User: A phenylalanine flanked by two glutamates marks the binding site on my target, a putative gamma-glutamylcyclotransferase from Euphyllophyta.

The target sequence is: MSLKVNCGDTHNVFVYGSLLADEVVHVLLKRVPSTAPATLQHYHRFKIKDRVYPTILPVQNKKVTGRVLLDISGVELDILDEFEDVEYTRRDVEVSLMQNSEKLRVHAYVWSNPNDPNLYGEWDFEFTRMISSR

The starting nanobody is: QVQLVESGGGMVQPGGSLRLSCAASGFTVEEYQMSWVRRAPGKGPEWVSDILGSGRLKYYADSVKGRFTISRDNAKNTLYLQMNSLKPEDTALYYCVKISGNESLFELSWGQGTQVTVSS

Modelled complex:
Amino acid sequence: MSLKVNCGDTHNVFVYGSLLADEVVHVLLKRVPSTAPATLQHYHRFKIKDRVYPTILPVQNKKVTGRVLLDISGVELDILDEFEDVEYTRRDVEVSLMQNSEKLRVHAYVWSNPNDPNLYGEWDFEFTRMISSR
Amino acid sequence: QVQLVESGGGMVQPGGSLRLSCAASGFTVEEYQMSWVRRAPGKGPEWVSDILGSGRLKYYADSVKGRFTISRDNAKNTLYLQMNSLKPEDTALYYCVKISGNESLFELSWGQGTQVTVSS
């Protein structure tokens, strides 16, 4: 078997909202993949008007803490694309794994409209710091 | 407004067949992951079969693999479950479920269910 046979079918995906819940992932994929905690630099986690969970867009000198879903197949990536729909765009990004600071290139779902007026506030930095210190 | 209306249940003898239908309105079935979930008397829900919006991937629980077939008709916006070689343990209330959401939300929409009873 060639080393390249599964190059397009092996993916890693950084998640930071509803997909942090194993139950949600299990409903979608019918399994819970291995995960690793990670940070995504130069992104900010915004509040969305009338929603419980945040989204992300690029912002210099901000970071988002979440996790990577490891070893996602191409078919599973298609499932996630359909789940995220048109509100999100899949982008290739680099995250740092929290356990060893290793860099990993992954997929992330980023808000499709960078000028969306429903995005506001600084939901995650002070809130995230409060959660981790308490 | 999302509506899911199941039909096609009934009483059948072991070894028989039934075809369940789920008529959907308020959304397009081919845009979402759709599922059949059953709840047997006194038991929790069992995820029986799924079909992705693209239709390329179908899932079956081990208990029904080889006997049940999920399909849909996108023109009629309808999901189907063909159930063959039915057994008494397939007796349950069968629900059609729409799986929707994204990173900012997660939601399941359920129909009312249709009863399947397999007995001699």
């Amino acid at each position: 078997m060639s080393l390249k046979v599964n190059c397009g079918d092996t993916h890693n995906v950084f998640v930071y909202g509803s997909l942090l819940a194993d139950e949600v992932v299990h409903v979608l994929l019918k399994r819970v993949p291995s995960t690793a905690p990670a940070t995504l630099q130069h992104y900010h986690r915004f509040k969305i008007k009338d929603r419980v969970y945040p989204t992300i867009l690029p912002v210099q000198n901000k970071k988002v803490t979440g996790r990577v879903l490891l070893d996602i197949s191409g078919v599973e990536l298609d499932i996630l694309d359909e789940f995220e729909d048109v509100e999100y765009t899949r982008r290739d990004v680099e995250v740092s794994l929290m356990q060893n600071s290793e860099k990993l290139r992954v997929h992330a779902y980023v808000w499709s409209n960078p000028n969306d007026p429903n995005l506001y506030g600084e939901w995650d930095f002070e809130f995230t710091r409060m959660i981790s210190s308490r | 407004q999302v509506q899911l209306v199941e039909s096609g249940g009934g009483m059948v003898q072991p070894g028989g067949s039934l075809r369940l239908s789920c008529a959907a309105s308020g959304f397009t079935v081919e845009e979402y992951q759709m599922s059949w979930v059953r709840r047997a008397p006194g038991k929790g829900p069992e995820w029986v079969s799924d079909i992705l919006g693209s239709g390329r991937l179908k899932y079956y629980a081990d208990s029904v693999k080889g006997r049940f077939t999920i399909s849909r008709d996108n023109a009629k916006n309808t999901l189907y479950l063909q159930m063959n070689s039915l057994k008494p343990e397939d007796t349950a209330l069968y629900y059609c479920v729409k799986i929707s959401g994204n990173e900012s939300l997660f939601e399941l929409s359920w129909g009312q269910g249709t009863q399947v009873t397999v007995s001699s």

How do they meet?

Advisor: The structures here are computed, and each effect reflects how a prediction rates the interface, not a measurement. Numbering is sequential along each chain.

That phenylalanine is target F83, in a helix. The binder's CDR3 lies against it and reaches the target backbone from Y16 to L19, while CDR2 meets target K30, D78, I79 and E82. Each trial is compared with the parent sequence, meaning the best design so far.

User: What does the substitution F106H do in CDR3?

Advisor: It scores far below the parent sequence. Binder F106 rests against target V24, V27 and F83, whereas the variant has no reliable predicted placement. Histidine is smaller and more polar, so it probably suits this hydrophobic patch poorly.

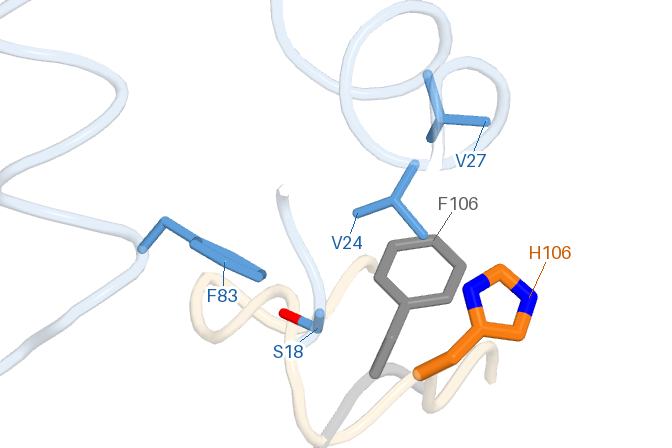
F106H is overlaid on the parent pose, with the old side chain gray, the new one orange, and target S18, V24, V27 and F83 blue. Here and below, any dashes link polar atoms that lie close in one sampled model; the text counts only contacts that most of the models share.

User: And N102F, in the same loop?

Advisor: Predicted affinity falls sharply. Binder N102 hydrogen-bonds to target E87, lies against E84 and Y88, and bonds to S18 through its backbone. The variant's position is uncertain, but phenylalanine cannot supply the side-chain hydrogen bond and may crowd the site.

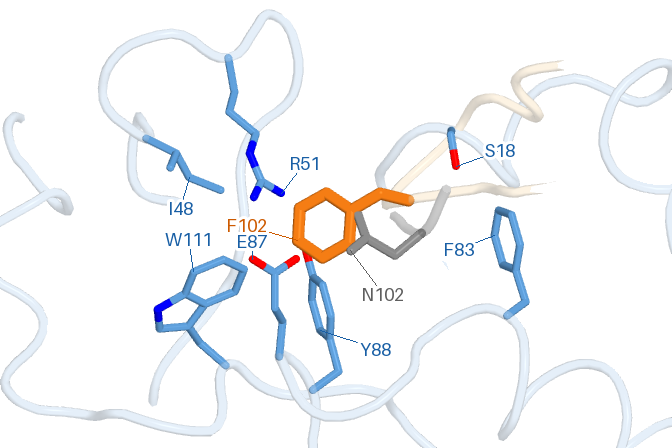
N102F is overlaid on the parent pose near target S18, R51, E87 and Y88.

User: How about Y59E in CDR2?

Advisor: That is a large predicted loss. Binder Y59 lies against target K30. Glutamate could in principle pair with that lysine, yet no dependable complex emerges. Losing the ring, or adding a negative charge near binder D50, may be responsible.

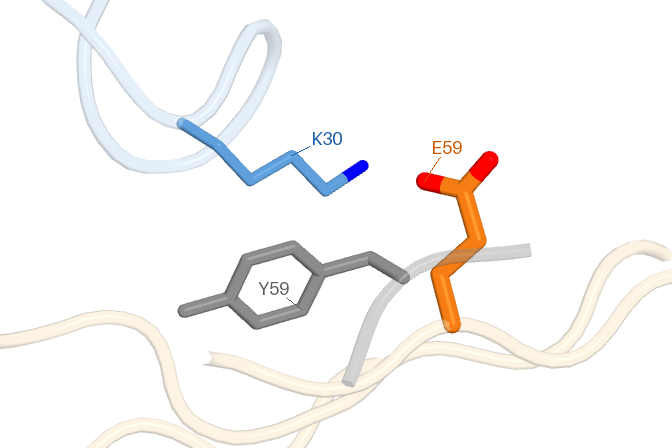
Y59E is shown with target K30.

User: What happens with G101K in CDR3?

Advisor: It scores far below the parent sequence. Binder G101 only grazes target F83 and E84, and the variant cannot be placed with confidence. Such light contacts explain little, though the loop may need glycine's small size or flexibility.

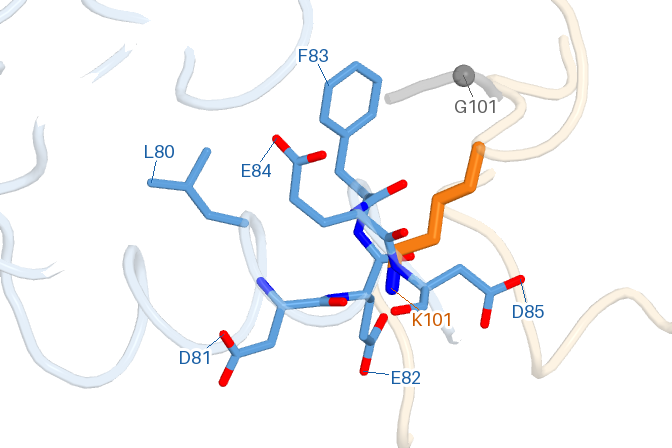
G101K is overlaid on the parent pose beside target L80 through D85.

User: What about L57I in CDR2?

Advisor: Predicted affinity rises, and I57 enters the parent sequence. Leucine touches target V75 and I79, while isoleucine keeps only V75 in this model. The contacts do not explain the gain.

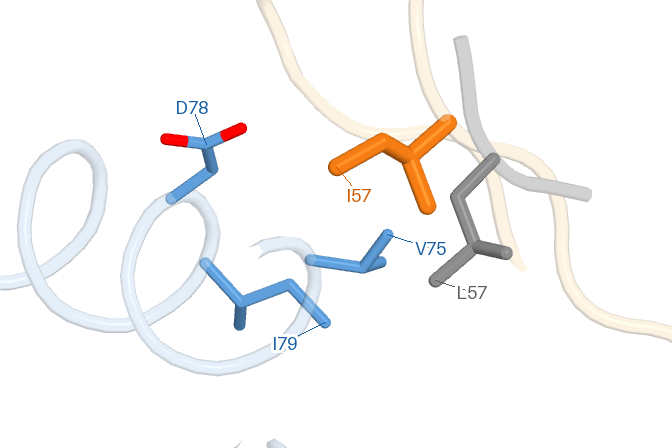
L57I is shown with target V75, D78 and I79.

User: How does N102G fare?

Advisor: It brings a large predicted loss, with no trustworthy binding geometry. Glycine removes the side chain that meets target E84, E87 and Y88. Since both a larger and a smaller residue lose heavily, asparagine's particular shape and hydrogen bonding probably matter.

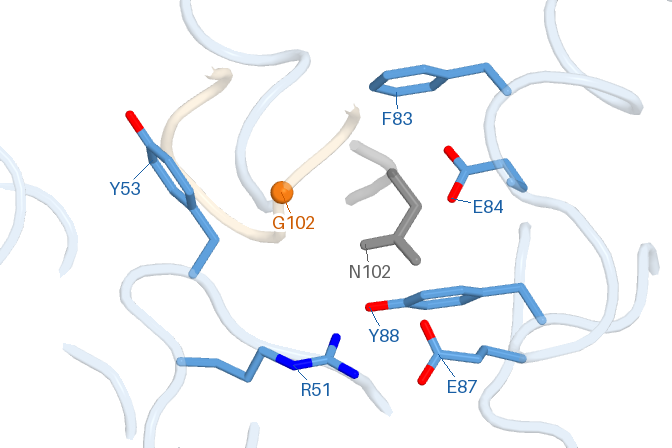
N102G is overlaid on the parent pose near target E84, E87 and Y88.

User: And L105Y in CDR3?

Advisor: This scores far above the parent sequence and is carried forward. Leucine only brushes target S18, Y53 and F83, whereas tyrosine settles against target R51. An aromatic ring suits arginine's flat, positively charged end, which plausibly explains the gain.

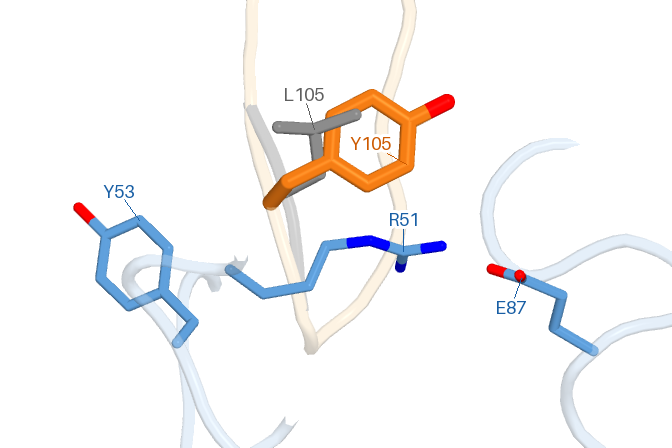
L105Y is shown with target R51, Y53 and E87.

User: What does E103Q do nearby?

Advisor: Predicted affinity falls. Binder E103 hydrogen-bonds to the backbone of target Y16, G17, S18 and L19, despite sitting near the like-charged E84. Glutamine removes that repulsion and bonds to E84, but loses the side-chain bonds to S18 and L19. This run of backbone amides appears to prefer a carboxylate.

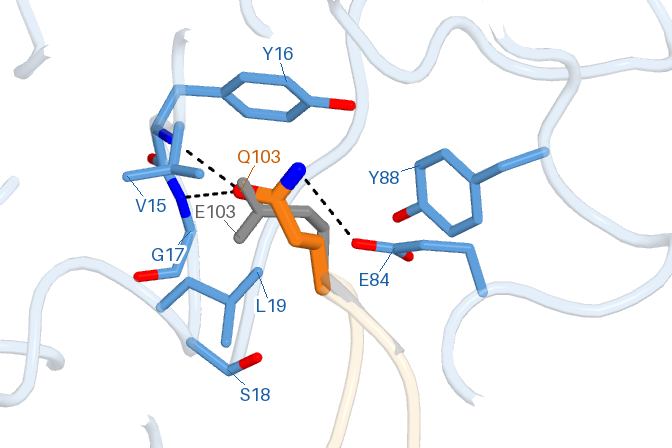
E103Q is shown with target V15 through L19, E84 and Y88.

User: What about G101P?

Advisor: The predicted loss is large. In the current parent sequence, binder G101 just skims target F83, and the proline variant has no clear placement. Proline restricts the backbone, so this trial and G101K both suggest that the loop needs a shape or clearance that glycine allows.

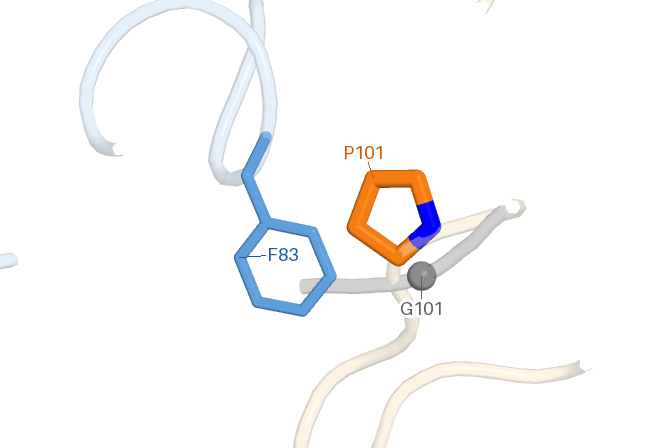
G101P is overlaid on the parent pose beside target F83.

User: How does S104A in CDR3 compare?

Advisor: It scores below the parent sequence. Alanine keeps the backbone hydrogen bonds to target Y53 and Y88 and still touches Y88, but serine's hydrogen bond to target R51 disappears. The missing hydroxyl is the likely cost.

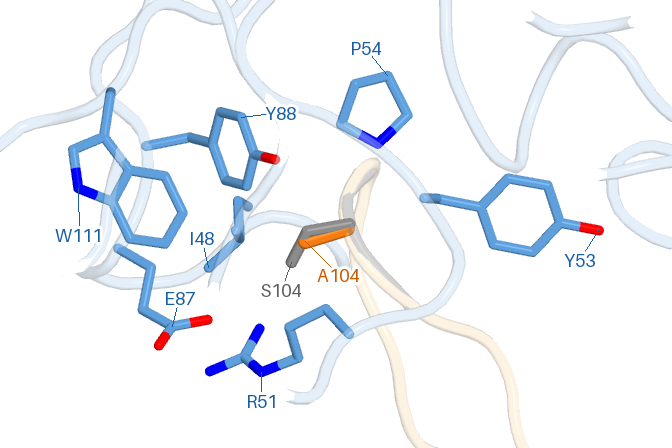
S104A is shown with target R51, Y53 and Y88 among its neighbours.

User: What if D50E and Y59F are combined in CDR2?

Advisor: Together they give a predicted loss. Binder E50 keeps the salt bridge to target K30 without aspartate's close packing, and F59 rests on K30 as tyrosine does. Binder I57 also loses a contact with target I79 that the current parent sequence has. Neither substitution can be blamed alone.

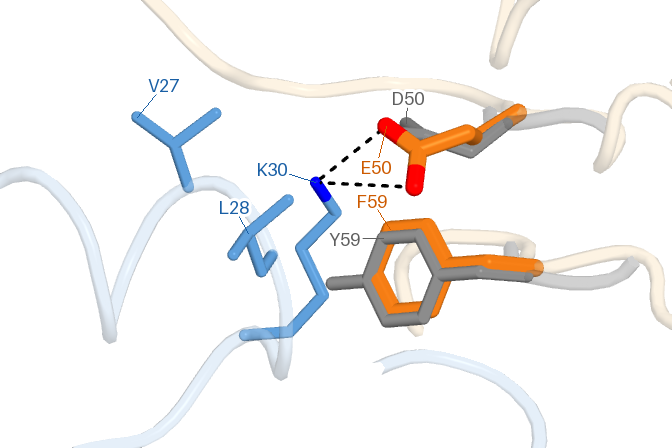
D50E and Y59F are shown with target V27, L28 and K30.

User: And G53I, also in CDR2?

Advisor: Predicted affinity falls steeply. The backbone hydrogen bond to target E82 survives, but isoleucine adds no contact. Meanwhile, binder D50 loses its packing against target K30, and binder I57 loses target V75 and I79. A branched hydrophobic residue beside this acidic surface may displace the loop.

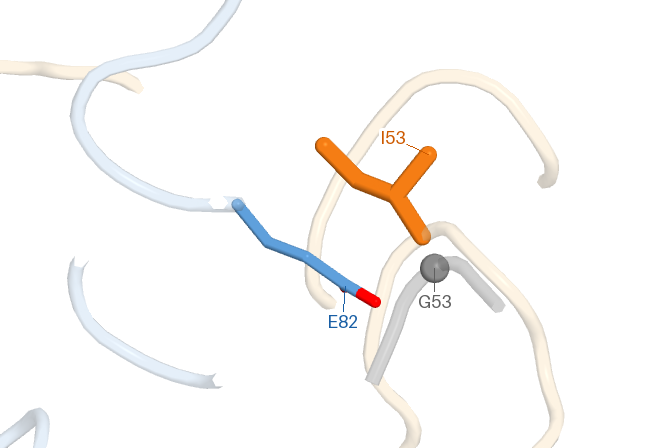
G53I is shown with target E82.

User: What does G53K do?

Advisor: It gives a predicted gain and joins the parent sequence. Lysine keeps the backbone bond to target E82, adds packing and another hydrogen bond there, and forms a salt bridge with target D85. These appear to outweigh the packing lost between binder D50 and target K30, and between binder I57 and target I79. The position seems to accept a side chain that is flexible and complements the acids.

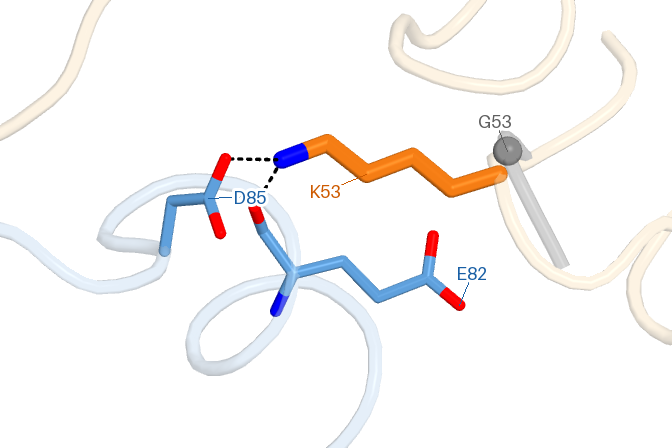
G53K is shown with target E82 and D85.

User: How about I57T with Y59H?

Advisor: The pair scores below the parent sequence. Binder I57 now only lightly touches target V75 and D78, and Y59 lies against target K30. Neither replacement holds a stable contact. Reduced hydrophobic surface is a plausible cause, though the trial cannot separate the two substitutions.

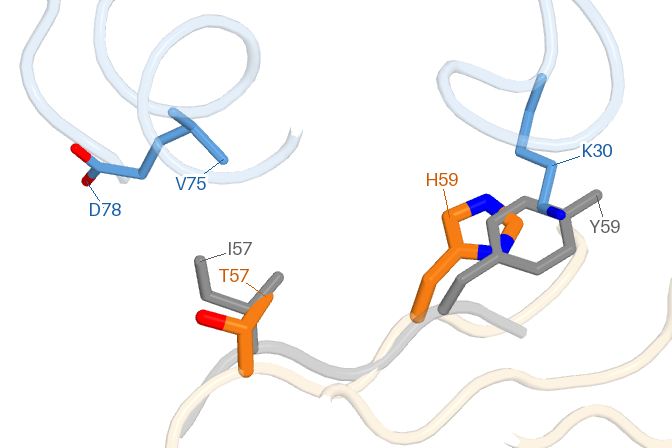
I57T and Y59H are shown with target K30, V75 and D78.

User: What about E31D in CDR1?

Advisor: Predicted affinity is essentially unchanged, and E31 stays. Neither residue makes lasting contact with the target, which probably explains why shortening the side chain matters little.

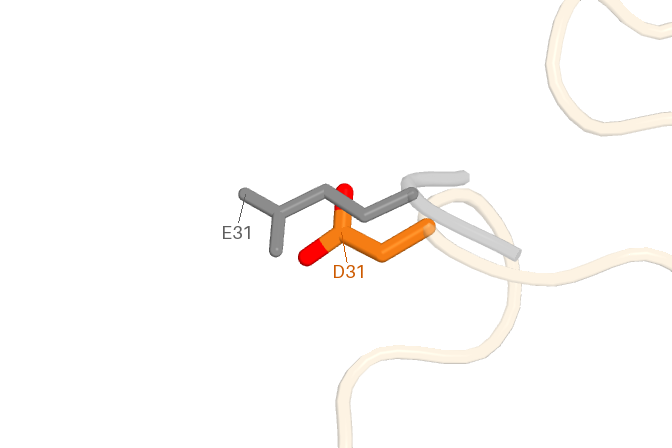
E31D is shown with no target residue close enough to draw.

User: And Q33W in CDR1 with K58I in CDR2?

Advisor: Predicted affinity rises, and both are kept. Binder Q33 only grazes target V27, L28 and I79, while tryptophan nestles against L28, I79 and F83. Binder I57 also gains contacts with target I79 and E82. Position 58 makes no consistent contact before or after. Tryptophan may fill the hydrophobic patch better, but the gain belongs to the pair, since neither is tried alone.

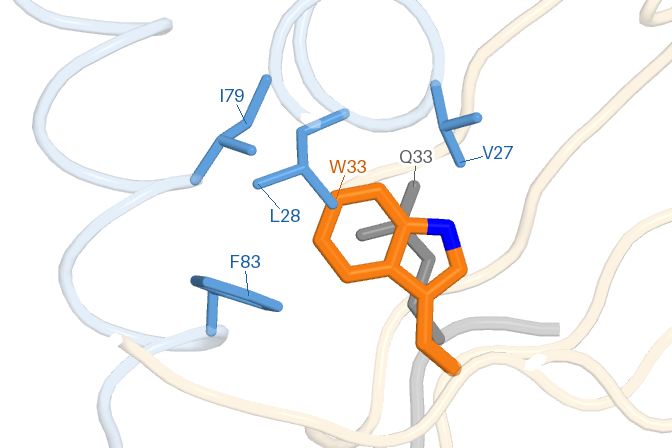
Q33W is shown with target V27, L28, I79 and F83.

User: Which design ranks highest overall?

Advisor: The one carrying Q33W, G53K, L57I, K58I and L105Y. It scores far above the start, and its interface is predicted with confidence.

Its sequence is: QVQLVESGGGMVQPGGSLRLSCAASGFTVEEYWMSWVRRAPGKGPEWVSDILKSGRIIYYADSVKGRFTISRDNAKNTLYLQMNSLKPEDTALYYCVKISGNESYFELSWGQGTQVTVSS

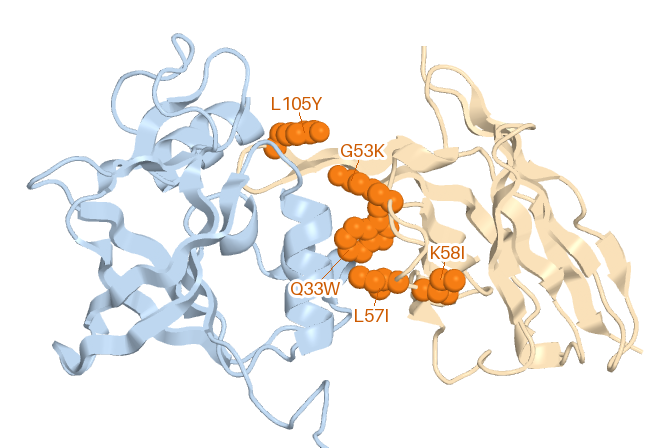
The whole final complex is shown with the target pale blue, the binder pale orange, and side chains that differ from the start as orange spheres.

User: So what does this target want from a binder?

Advisor: The predictions favor a precise polar core in CDR3: a carboxylate at E103 for the target backbone from Y16 to L19, an amide at N102 for target E87, and a hydroxyl at S104 for target R51, with glycine at 101.

Around that core they favor aromatic rings. Binder Y105 meets target R51, and F106 covers target V24, V27 and F83. Binder W33, tried only with I58, covers target L28, I79 and F83. In CDR2, they favor a positive K53 facing target E82 and D85, isoleucine at 57, and D50 with Y59 at target K30.

They disfavor lysine or proline at binder position 101, phenylalanine or glycine at 102, glutamine at 103, alanine at 104, histidine at 106, isoleucine at 53 and glutamate at 59.